The target is the ATP-binding protein of a branched-chain amino acid transport system from Burkholderiaceae. The site consists mostly of loops, with some helix and strand, and mixes leucines and aromatic rings with polar side chains.

Target sequence: MSCPPLLQILALAAARGATAVLDDVSLSVAPGSTACVLGEPGAGKSTLLMTVAGLVRPSRGSIRFAGEEIRRKRANEIAARGIAWVPQNRLLFRNLSVRENLLAYVWREPDRARVEADAARLFERFPRLGARAQESACQLSSSDQQLLAIGRALMSRPTMLLIDDPTADLPPGTADDICAWLAELNRDGIGVLLGAREPHTPLLRLASDAYRLAQGRIVSGGERRTSDSPLRGGRPAPSPRPT

The starting design is a helical minibinder of 75 residues: MKKLKEWGVTPNEENLLIYNFFTENFGEKPGEILFFRFVRTNSDKNEVKQVFFLKTDEEADELLKKIDEEIKEYE

In silico complex, binder last:
């Protein structure tokens, strides 16, 4: 039995101000899996993620999350349904401590024991962040700042993570660590939609689906859109390369 | 956005989306403070002028002072 998609985007169009950015974008993300949207800077990757997060209102199309249409919902309603967003610029509070950054999105969460346990779990996973928990975030390497930004997003216990270019300009070892962590999250049932520039990274090995975005349009990819092109496992050989 | 409107400024489009992310996800006042912390800790004067369409360093300094006062008062 095939799983219904966690996220389904159909014929989505969106603009930034007067400038059309996305046109007829369709893709899906299965529960507990990662889909990757590949494209050059300016292709529309960030706008796509912001549109799913409710920060940009689409002009056409639909966005279904866990079976529910969310295209008209406000960003806080979308976040409450379990979608978290990690932007390209990370949005770290550079002069606040590592710990203050980690807790920033859940400071009003009444279940403080849960918050503390989740923070401890992150620091166990990445002891070097825990060792520097009281230091300003700007003291962290770019690699550790990326890990912190992802960890902060996870503090709300999302069921889906939107990540804008998570390995850009990071050393290959860090890219491997991030991809391993995302695979762990997938195994825990968390879906991931991410944008990236590079097609031949550990990210492609992680992703069950890969889409190429150019000038606001999907130009290739998407196993769930092409019924005759299975891409892995015991399926027949595909014609174009997906995943 | 009420406080920024009282100050006569509006963030540029990209930062307005970030402002809306904070205020819609965390409540109007707490989210606005998070946005102010983001601007304060991640920006130099040239960046502040770009974020808010300001022309002079004095305008940026005045805005940063208001931001600092608002953060401090929220404490």
């Amino acid at each position: 039995m095939s799983c219904p998609p966690l996220l389904q985007i159909l014929a989505l169009a969106a603009a930034r101000g007067a400038t059309a950015v996305l046109d007829d974008v369709s893709l899906s993300v299965a529960p507990g899996s990662t889909a990757c949207v590949l494209g050059e800077p300016g292709a529309g990757k960030s706008t796509l993620l912001m549109t799913v997060a409710g920060l940009v209102r689409p002009s056409r199309g639909s966005i279904r999350f866990a079976g529910e249409e969310i295209r008209r919902k406000r960003a806080n309603e979308i976040a409450a349904r379990g979608i978290a967003w990690v932007p390209q610029n990370r949005l770290l509070f550079r002069n606040l401590s590592v710990r203050e950054n980690l807790l920033a999105y859940v400071w009003r969460e009444p279940d403080r024991a849960r918050v503390e346990a989740d923070a401890a779990r992150l620091f166990e996973r990445f002891p070097r962040l825990g060792a520097r928990a009281q230091e300003s975030a700007c003291q962290l390497s770019s690699s550790d700042q990326q890990l912190l930004a992802i960890g902060r997003a996870l503090m709300s216990r999302p069921t889906m993570l939107l990540i804008d270019d998570p390995t850009a300009d990071l050393p290959p070892g860090t890219a491997d660590d991030i991809c391993a962590w995302l695979a762990e999250l997938n195994r825990d049932g968390i879906g991931v939609l991410l944008g990236a520039r590079e097609p031949h990274t550990p990210l492609l090995r992680l992703a069950s689906d890969a889409y190429r975005l150019a000038q606001g349009r999907i130009v290739s990819g998407g196993e769930r859109r092409t019924s005759d092109s299975p891409l892995r496992g015991g399926r027949p050989a595909p014609s174009p390369r997906p995943t | 956005m009420k406080k920024l409107k009282e100050w006569g400024v509006t963030p540029n489009e990209e930062n307005l989306l970030i402002y809306n992310f904070f205020t819609e996800n965390f409540g109007e006042k707490p989210g606005e403070i998070l946005f102010f912390r983001f601007v304060r800790t991640n920006s130099d004067k040239n960046e502040v002028k770009q974020v808010f369409f300001l022309k002079t360093d004095e305008e940026a300094d005045e805005l940063l002072k208001k931001i600092d006062e608002e953060i401090k008062e929220y404490e």

All structures and binding outcomes here are computed predictions, not laboratory measurements. Every mutation is made in the binder, on the best design so far, called the incumbent.

The first design carries Thr41Ala, in binder helix 3, where threonine rests against the target's Asn95. It comes out ahead in the prediction and becomes the incumbent. Alanine contacts target Phe93, and its backbone hydrogen bonds to Asn95. A smaller side chain probably lets the helix settle closer to this loop.

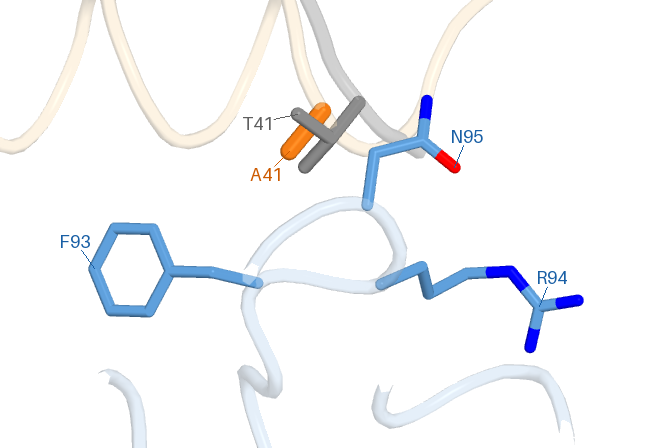
Thr41Ala, with the old side chain in gray, the new one in orange, and target Phe93, Arg94 and Asn95 in blue. Each close-up shows one of several predicted models, with close polar atoms joined by dashes; the text counts only contacts that most of the models share.

Ala41Tyr puts a large ring in place of that alanine, beside target Phe93 and Asn95. The modelled interaction gets much weaker, so alanine stays. The binder can no longer be placed reliably. With alanine outranking both threonine and tyrosine, space here appears tight.

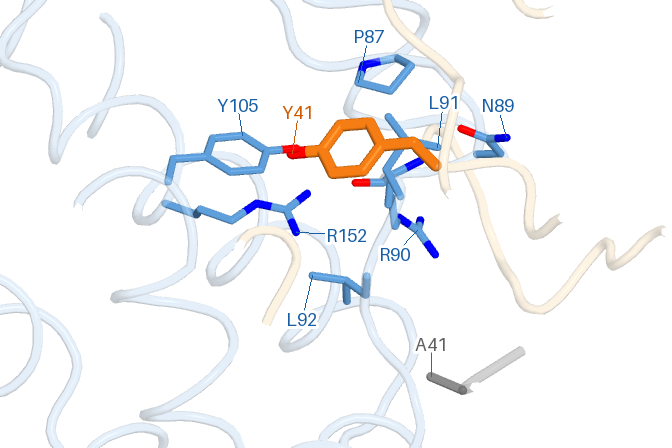
Ala41Tyr laid onto the incumbent's pose, with target residues including Leu91, Leu92 and Tyr105.

Asn42Tyr replaces an asparagine that hydrogen bonds to the backbone of target Leu92 and lies against Arg94. This design falls behind in the prediction and is dropped. Tyrosine only grazes target Asn89, the binder shifts, and its contacts with target Asn95, Tyr105 and Trp107 suffer. The ring seems unable to stand in for a short amide.

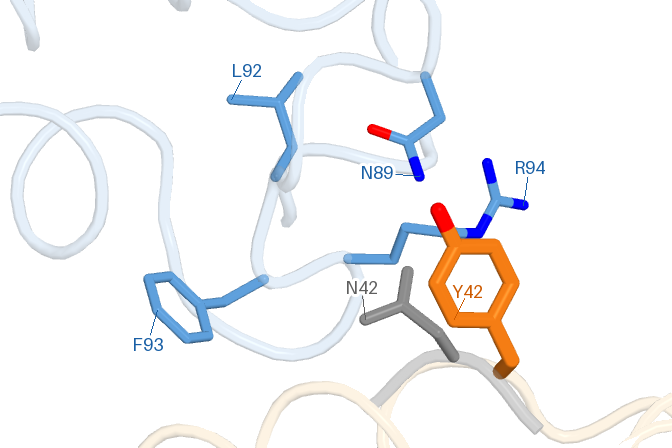
Asn42Tyr with target Asn89, Leu92, Phe93 and Arg94.

In helix 5, Tyr74Lys changes a residue that leans on target Trp107. The mutation is predicted to be damaging, and tyrosine is kept. Lysine finds no lasting partner, and its positive charge may be unwelcome near target Arg108.

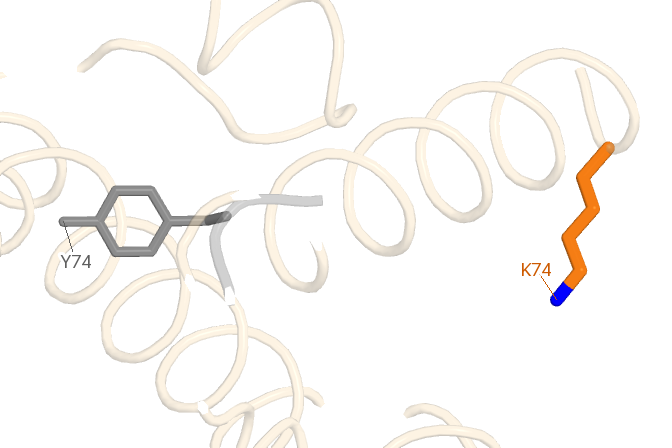
Tyr74Lys, with the old binder laid onto the new pose and no target residue close enough to draw.

Asn25Met alters a helix 2 residue that touches target Ala75. The design comes out far ahead in the prediction and takes over as incumbent. Methionine reaches both Ala75 and Ala79 on the target, although binder Phe22 loses contact with target Phe93. A flexible, nonpolar chain plausibly covers these alanines better than a polar amide does.

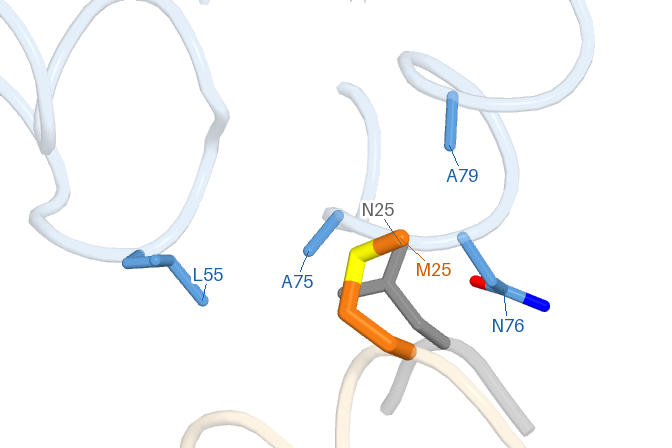
Asn25Met with target Leu55, Ala75, Asn76 and Ala79.

Arg37Pro replaces a helix 3 arginine that just brushes target Phe93. It is predicted to be severely damaging and is discarded. No dependable binding arrangement emerges. Proline lacks the backbone hydrogen that a helix needs, so it may distort a stretch that carries several interface residues.

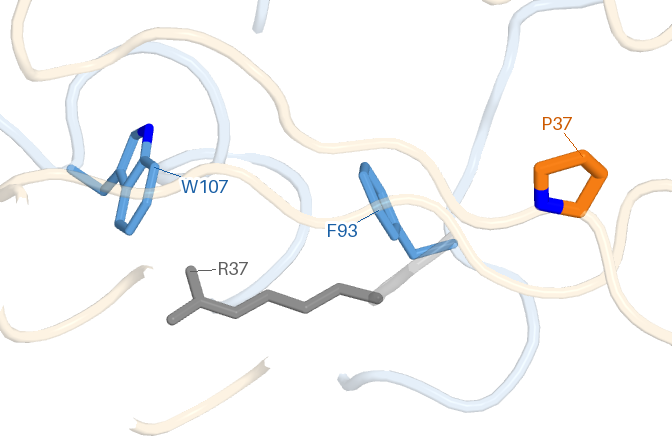
Arg37Pro laid onto the incumbent's pose, with target Phe93 and Trp107.

In helix 2, Phe26Ser exchanges a ring that sits against target Tyr105 for a small polar group. The modelled interaction weakens sharply, and phenylalanine remains. The binder's placement becomes uncertain, suggesting that the ring supports the interface, the binder's own fold, or both.

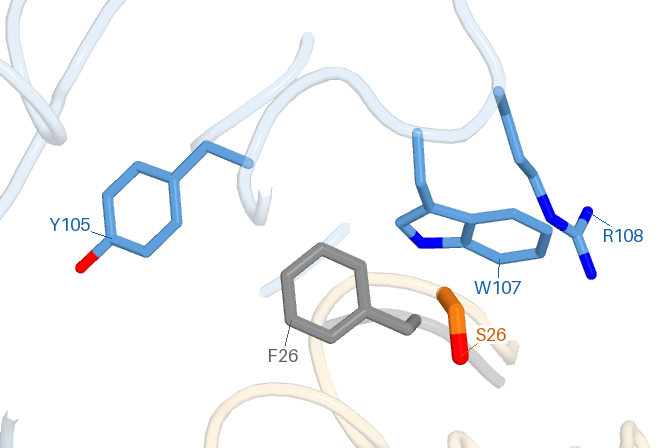
Phe26Ser with target Tyr105, Trp107 and Arg108.

Arg37Tyr returns to the arginine at the edge of target Phe93. This design lands far behind the incumbent in the prediction. Tyrosine makes no stable contact, and the binder moves, gaining contacts with target Arg16 and Met50 while its Ala41 loses contacts with Phe93 and Asn95. Since tyrosine can fit in a helix, helix breaking cannot be the whole story at this position, and arginine's flexibility or charge may matter.

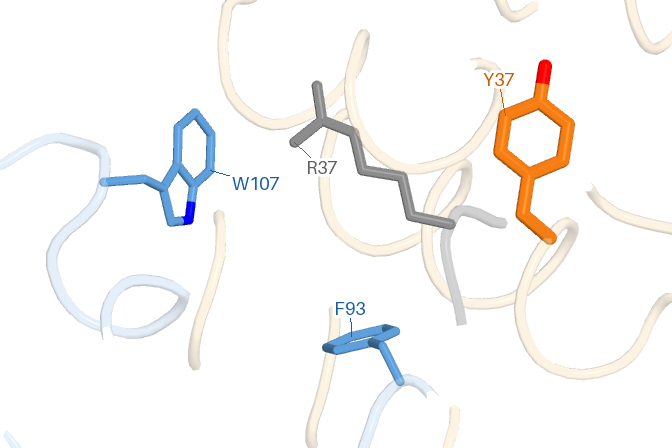
Arg37Tyr with target Phe93 and Trp107.

Asn42Met replaces the amide that, in the current incumbent, hydrogen bonds to the backbones of target Leu92 and Arg94. The modelled interaction becomes far weaker, so asparagine is retained. The methionine's backbone bonds to target Asn95, but its side chain cannot supply the original bonds. Together with Asn42Tyr, this points to a need for precise polar pairing.

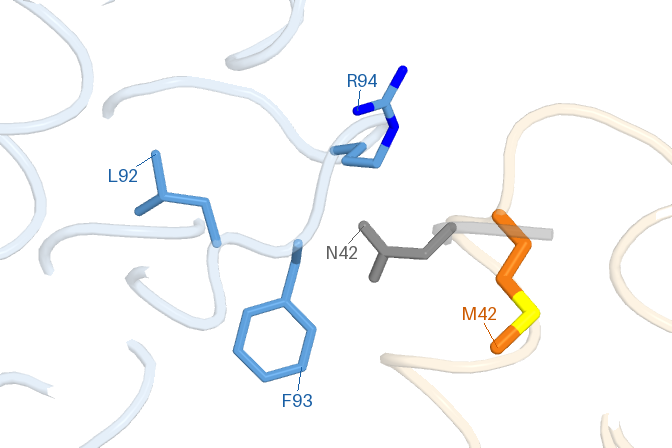
Asn42Met with target Leu92, Phe93 and Arg94.

Leu17Glu+Val51Ala changes a helix 2 leucine that skims target Arg16 and a helix 4 valine with no consistent target contact. The pair is predicted to be advantageous, and both are carried forward. Neither new residue holds on to the target, while target Phe93 regains binder Phe22 and loses binder Leu34. These contacts do not explain the gain, and neither mutation can be credited alone.

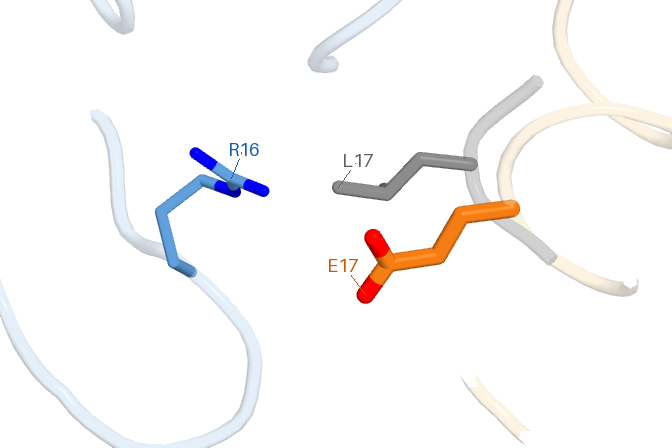
Leu17Glu with target Arg16.

Tyr74Asp puts an acid in place of the ring beside target Trp107. The prediction is essentially unchanged, and the incumbent stands. Aspartate hydrogen bonds to Trp107 and forms a salt bridge with target Arg108. These bonds may compensate for the lost ring in a way that lysine does not.

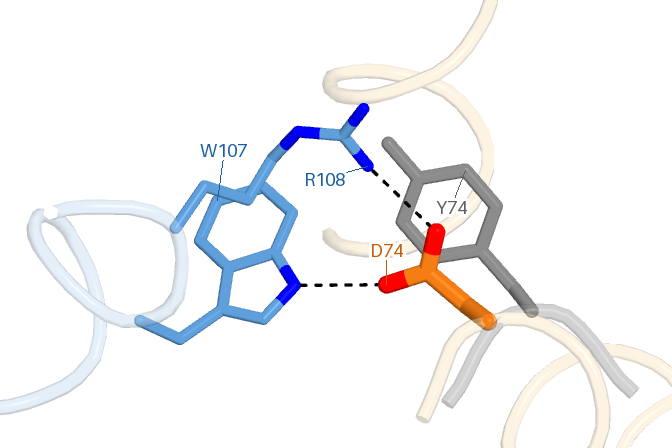
Tyr74Asp with target Trp107 and Arg108.

Phe38Arg changes a helix 3 ring nestled against target Leu91 and Phe93. The design comes out behind in the prediction and is set aside. Arginine touches the same residues, but it brings a charge to a nonpolar patch, which is probably costly.

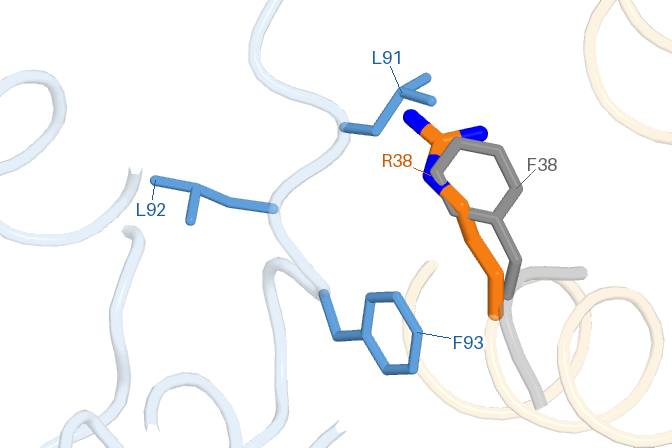
Phe38Arg with target Leu91, Leu92 and Phe93.

Ile18Tyr enlarges a helix 2 side chain in contact with target Leu91. It is predicted to be tolerated, with no real gain, so isoleucine stays. Tyrosine keeps the contact, though binder Phe22 parts from target Tyr105. Either side chain seems to offer enough nonpolar surface.

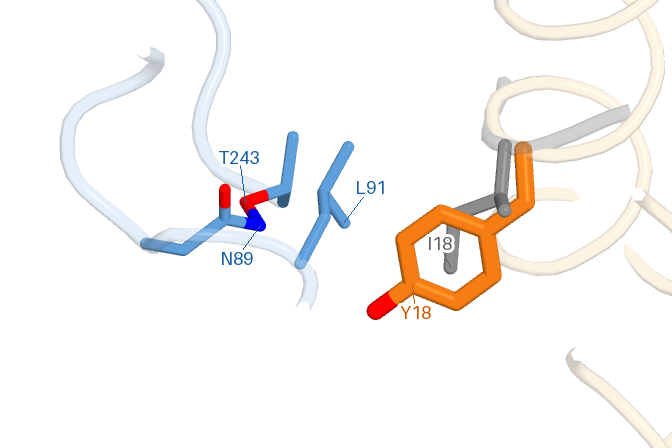
Ile18Tyr with target Asn89, Leu91 and Thr243.

Phe38Met swaps the ring on target Leu91 and Phe93 for a flexible, uncharged chain. The modelled interaction is much weaker, and the incumbent holds. Methionine meets both residues, binder Phe22 loses Phe93, and binder Glu47 gains a salt bridge with target Arg94. Those contacts hardly account for so large a drop, but both substitutions at this position suggest that the ring's flat, rigid shape matters.

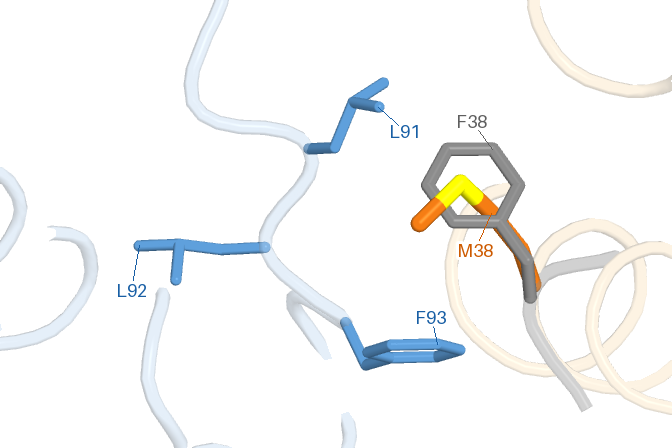
Phe38Met with target Leu91, Leu92 and Phe93.

Met25Asn+Leu34Met changes the methionine now resting on target Leu55 and a helix 3 leucine on target Trp107. The combination is predicted to be damaging, and neither mutation is kept. Asparagine makes only glancing contact with target Leu55, Ala75, Asn76 and Ala79, while the new methionine meets target Tyr105. The earlier Asn25Met result makes position 25 the likely cause, but the share of Leu34Met is unknown.

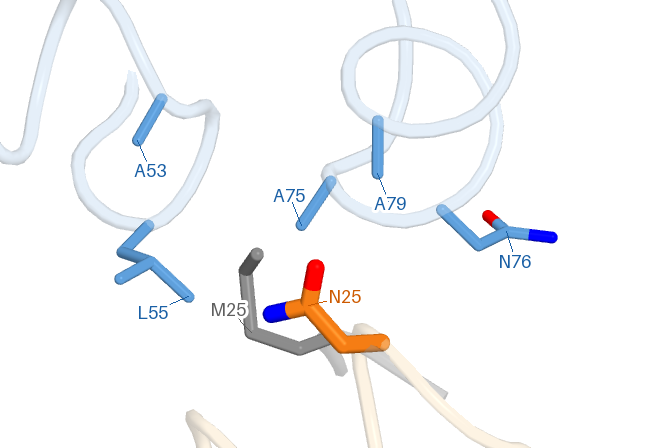
Met25Asn with target Ala53, Leu55, Ala75, Asn76 and Ala79.

Pro30Met replaces a helix 3 proline lying against target Trp107 and Arg108. The design draws level in the prediction and does not displace the incumbent. Methionine contacts target Tyr105 instead, and binder Leu34 loses Trp107, in what looks like an even trade.

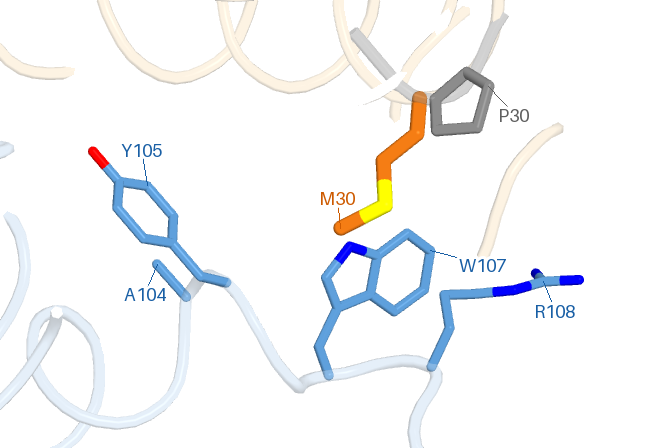
Pro30Met with target Ala104, Tyr105, Trp107 and Arg108.

Gly27Ile adds a branched side chain in the loop between helices 2 and 3, where glycine lightly touches target Asn76. The design falls far behind in the prediction and is rejected. No trustworthy complex is obtained. Glycine can adopt backbone angles that isoleucine cannot, and this turn may depend on them.

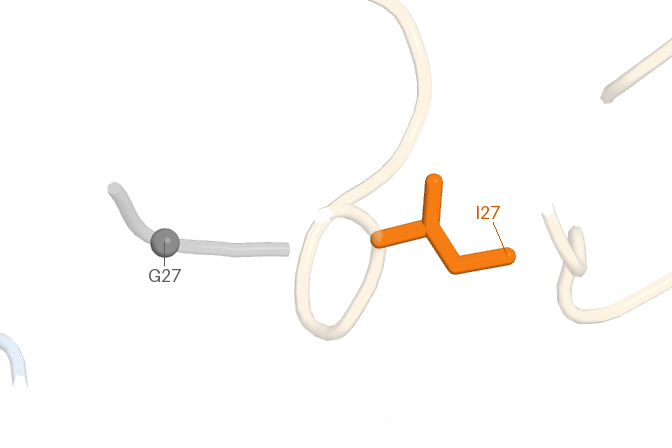
Gly27Ile laid onto the incumbent's pose, with no target residue close enough to draw.

The best design overall is Leu17Glu+Asn25Met+Thr41Ala+Val51Ala, which comes out far ahead of the start in the prediction and has a confidently modelled interface.

Its sequence: MKKLKEWGVTPNEENLEIYNFFTEMFGEKPGEILFFRFVRANSDKNEVKQAFFLKTDEEADELLKKIDEEIKEYE

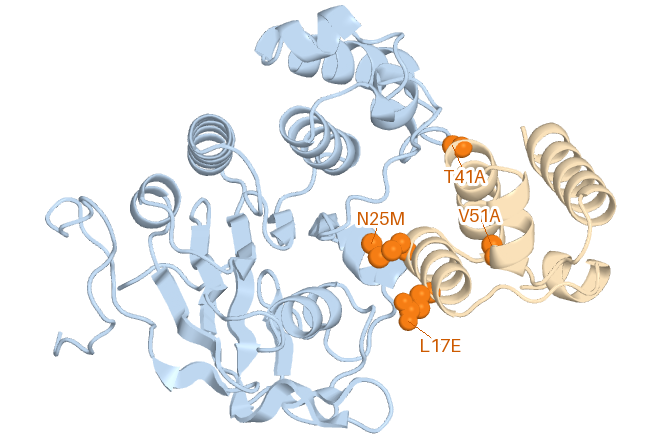
The final complex, with the target in pale blue, the binder in pale orange, and the side chains that differ from the start as orange spheres.

Against this target, the predictions favor a largely nonpolar face built from binder helices 2 and 3. They favor aromatic rings at position 38, against target Leu91 and Phe93, and at position 26, against target Tyr105. Binder Phe21 and Phe22 extend this face, though neither is varied here. Position 25 does better with nonpolar methionine near target Leu55, Ala75 and Ala79. Beside the target loop from Leu92 to Asn95, the preferred residues are a small alanine at 41 and an asparagine at 42 that hydrogen bonds to the target's backbone. Binder Glu17 and Ala51 help as a pair, for unclear reasons.

There is some freedom at binder positions 18, 30 and 74, which accept tyrosine, methionine and aspartate, respectively. The predictions argue against bulk at 41, loss of the amide at 42, loss of the rings at 26 and 38, and lysine at 74. They also favor keeping Gly27 and Arg37, whose modest contacts understate how much the modelled complex suffers when they are replaced.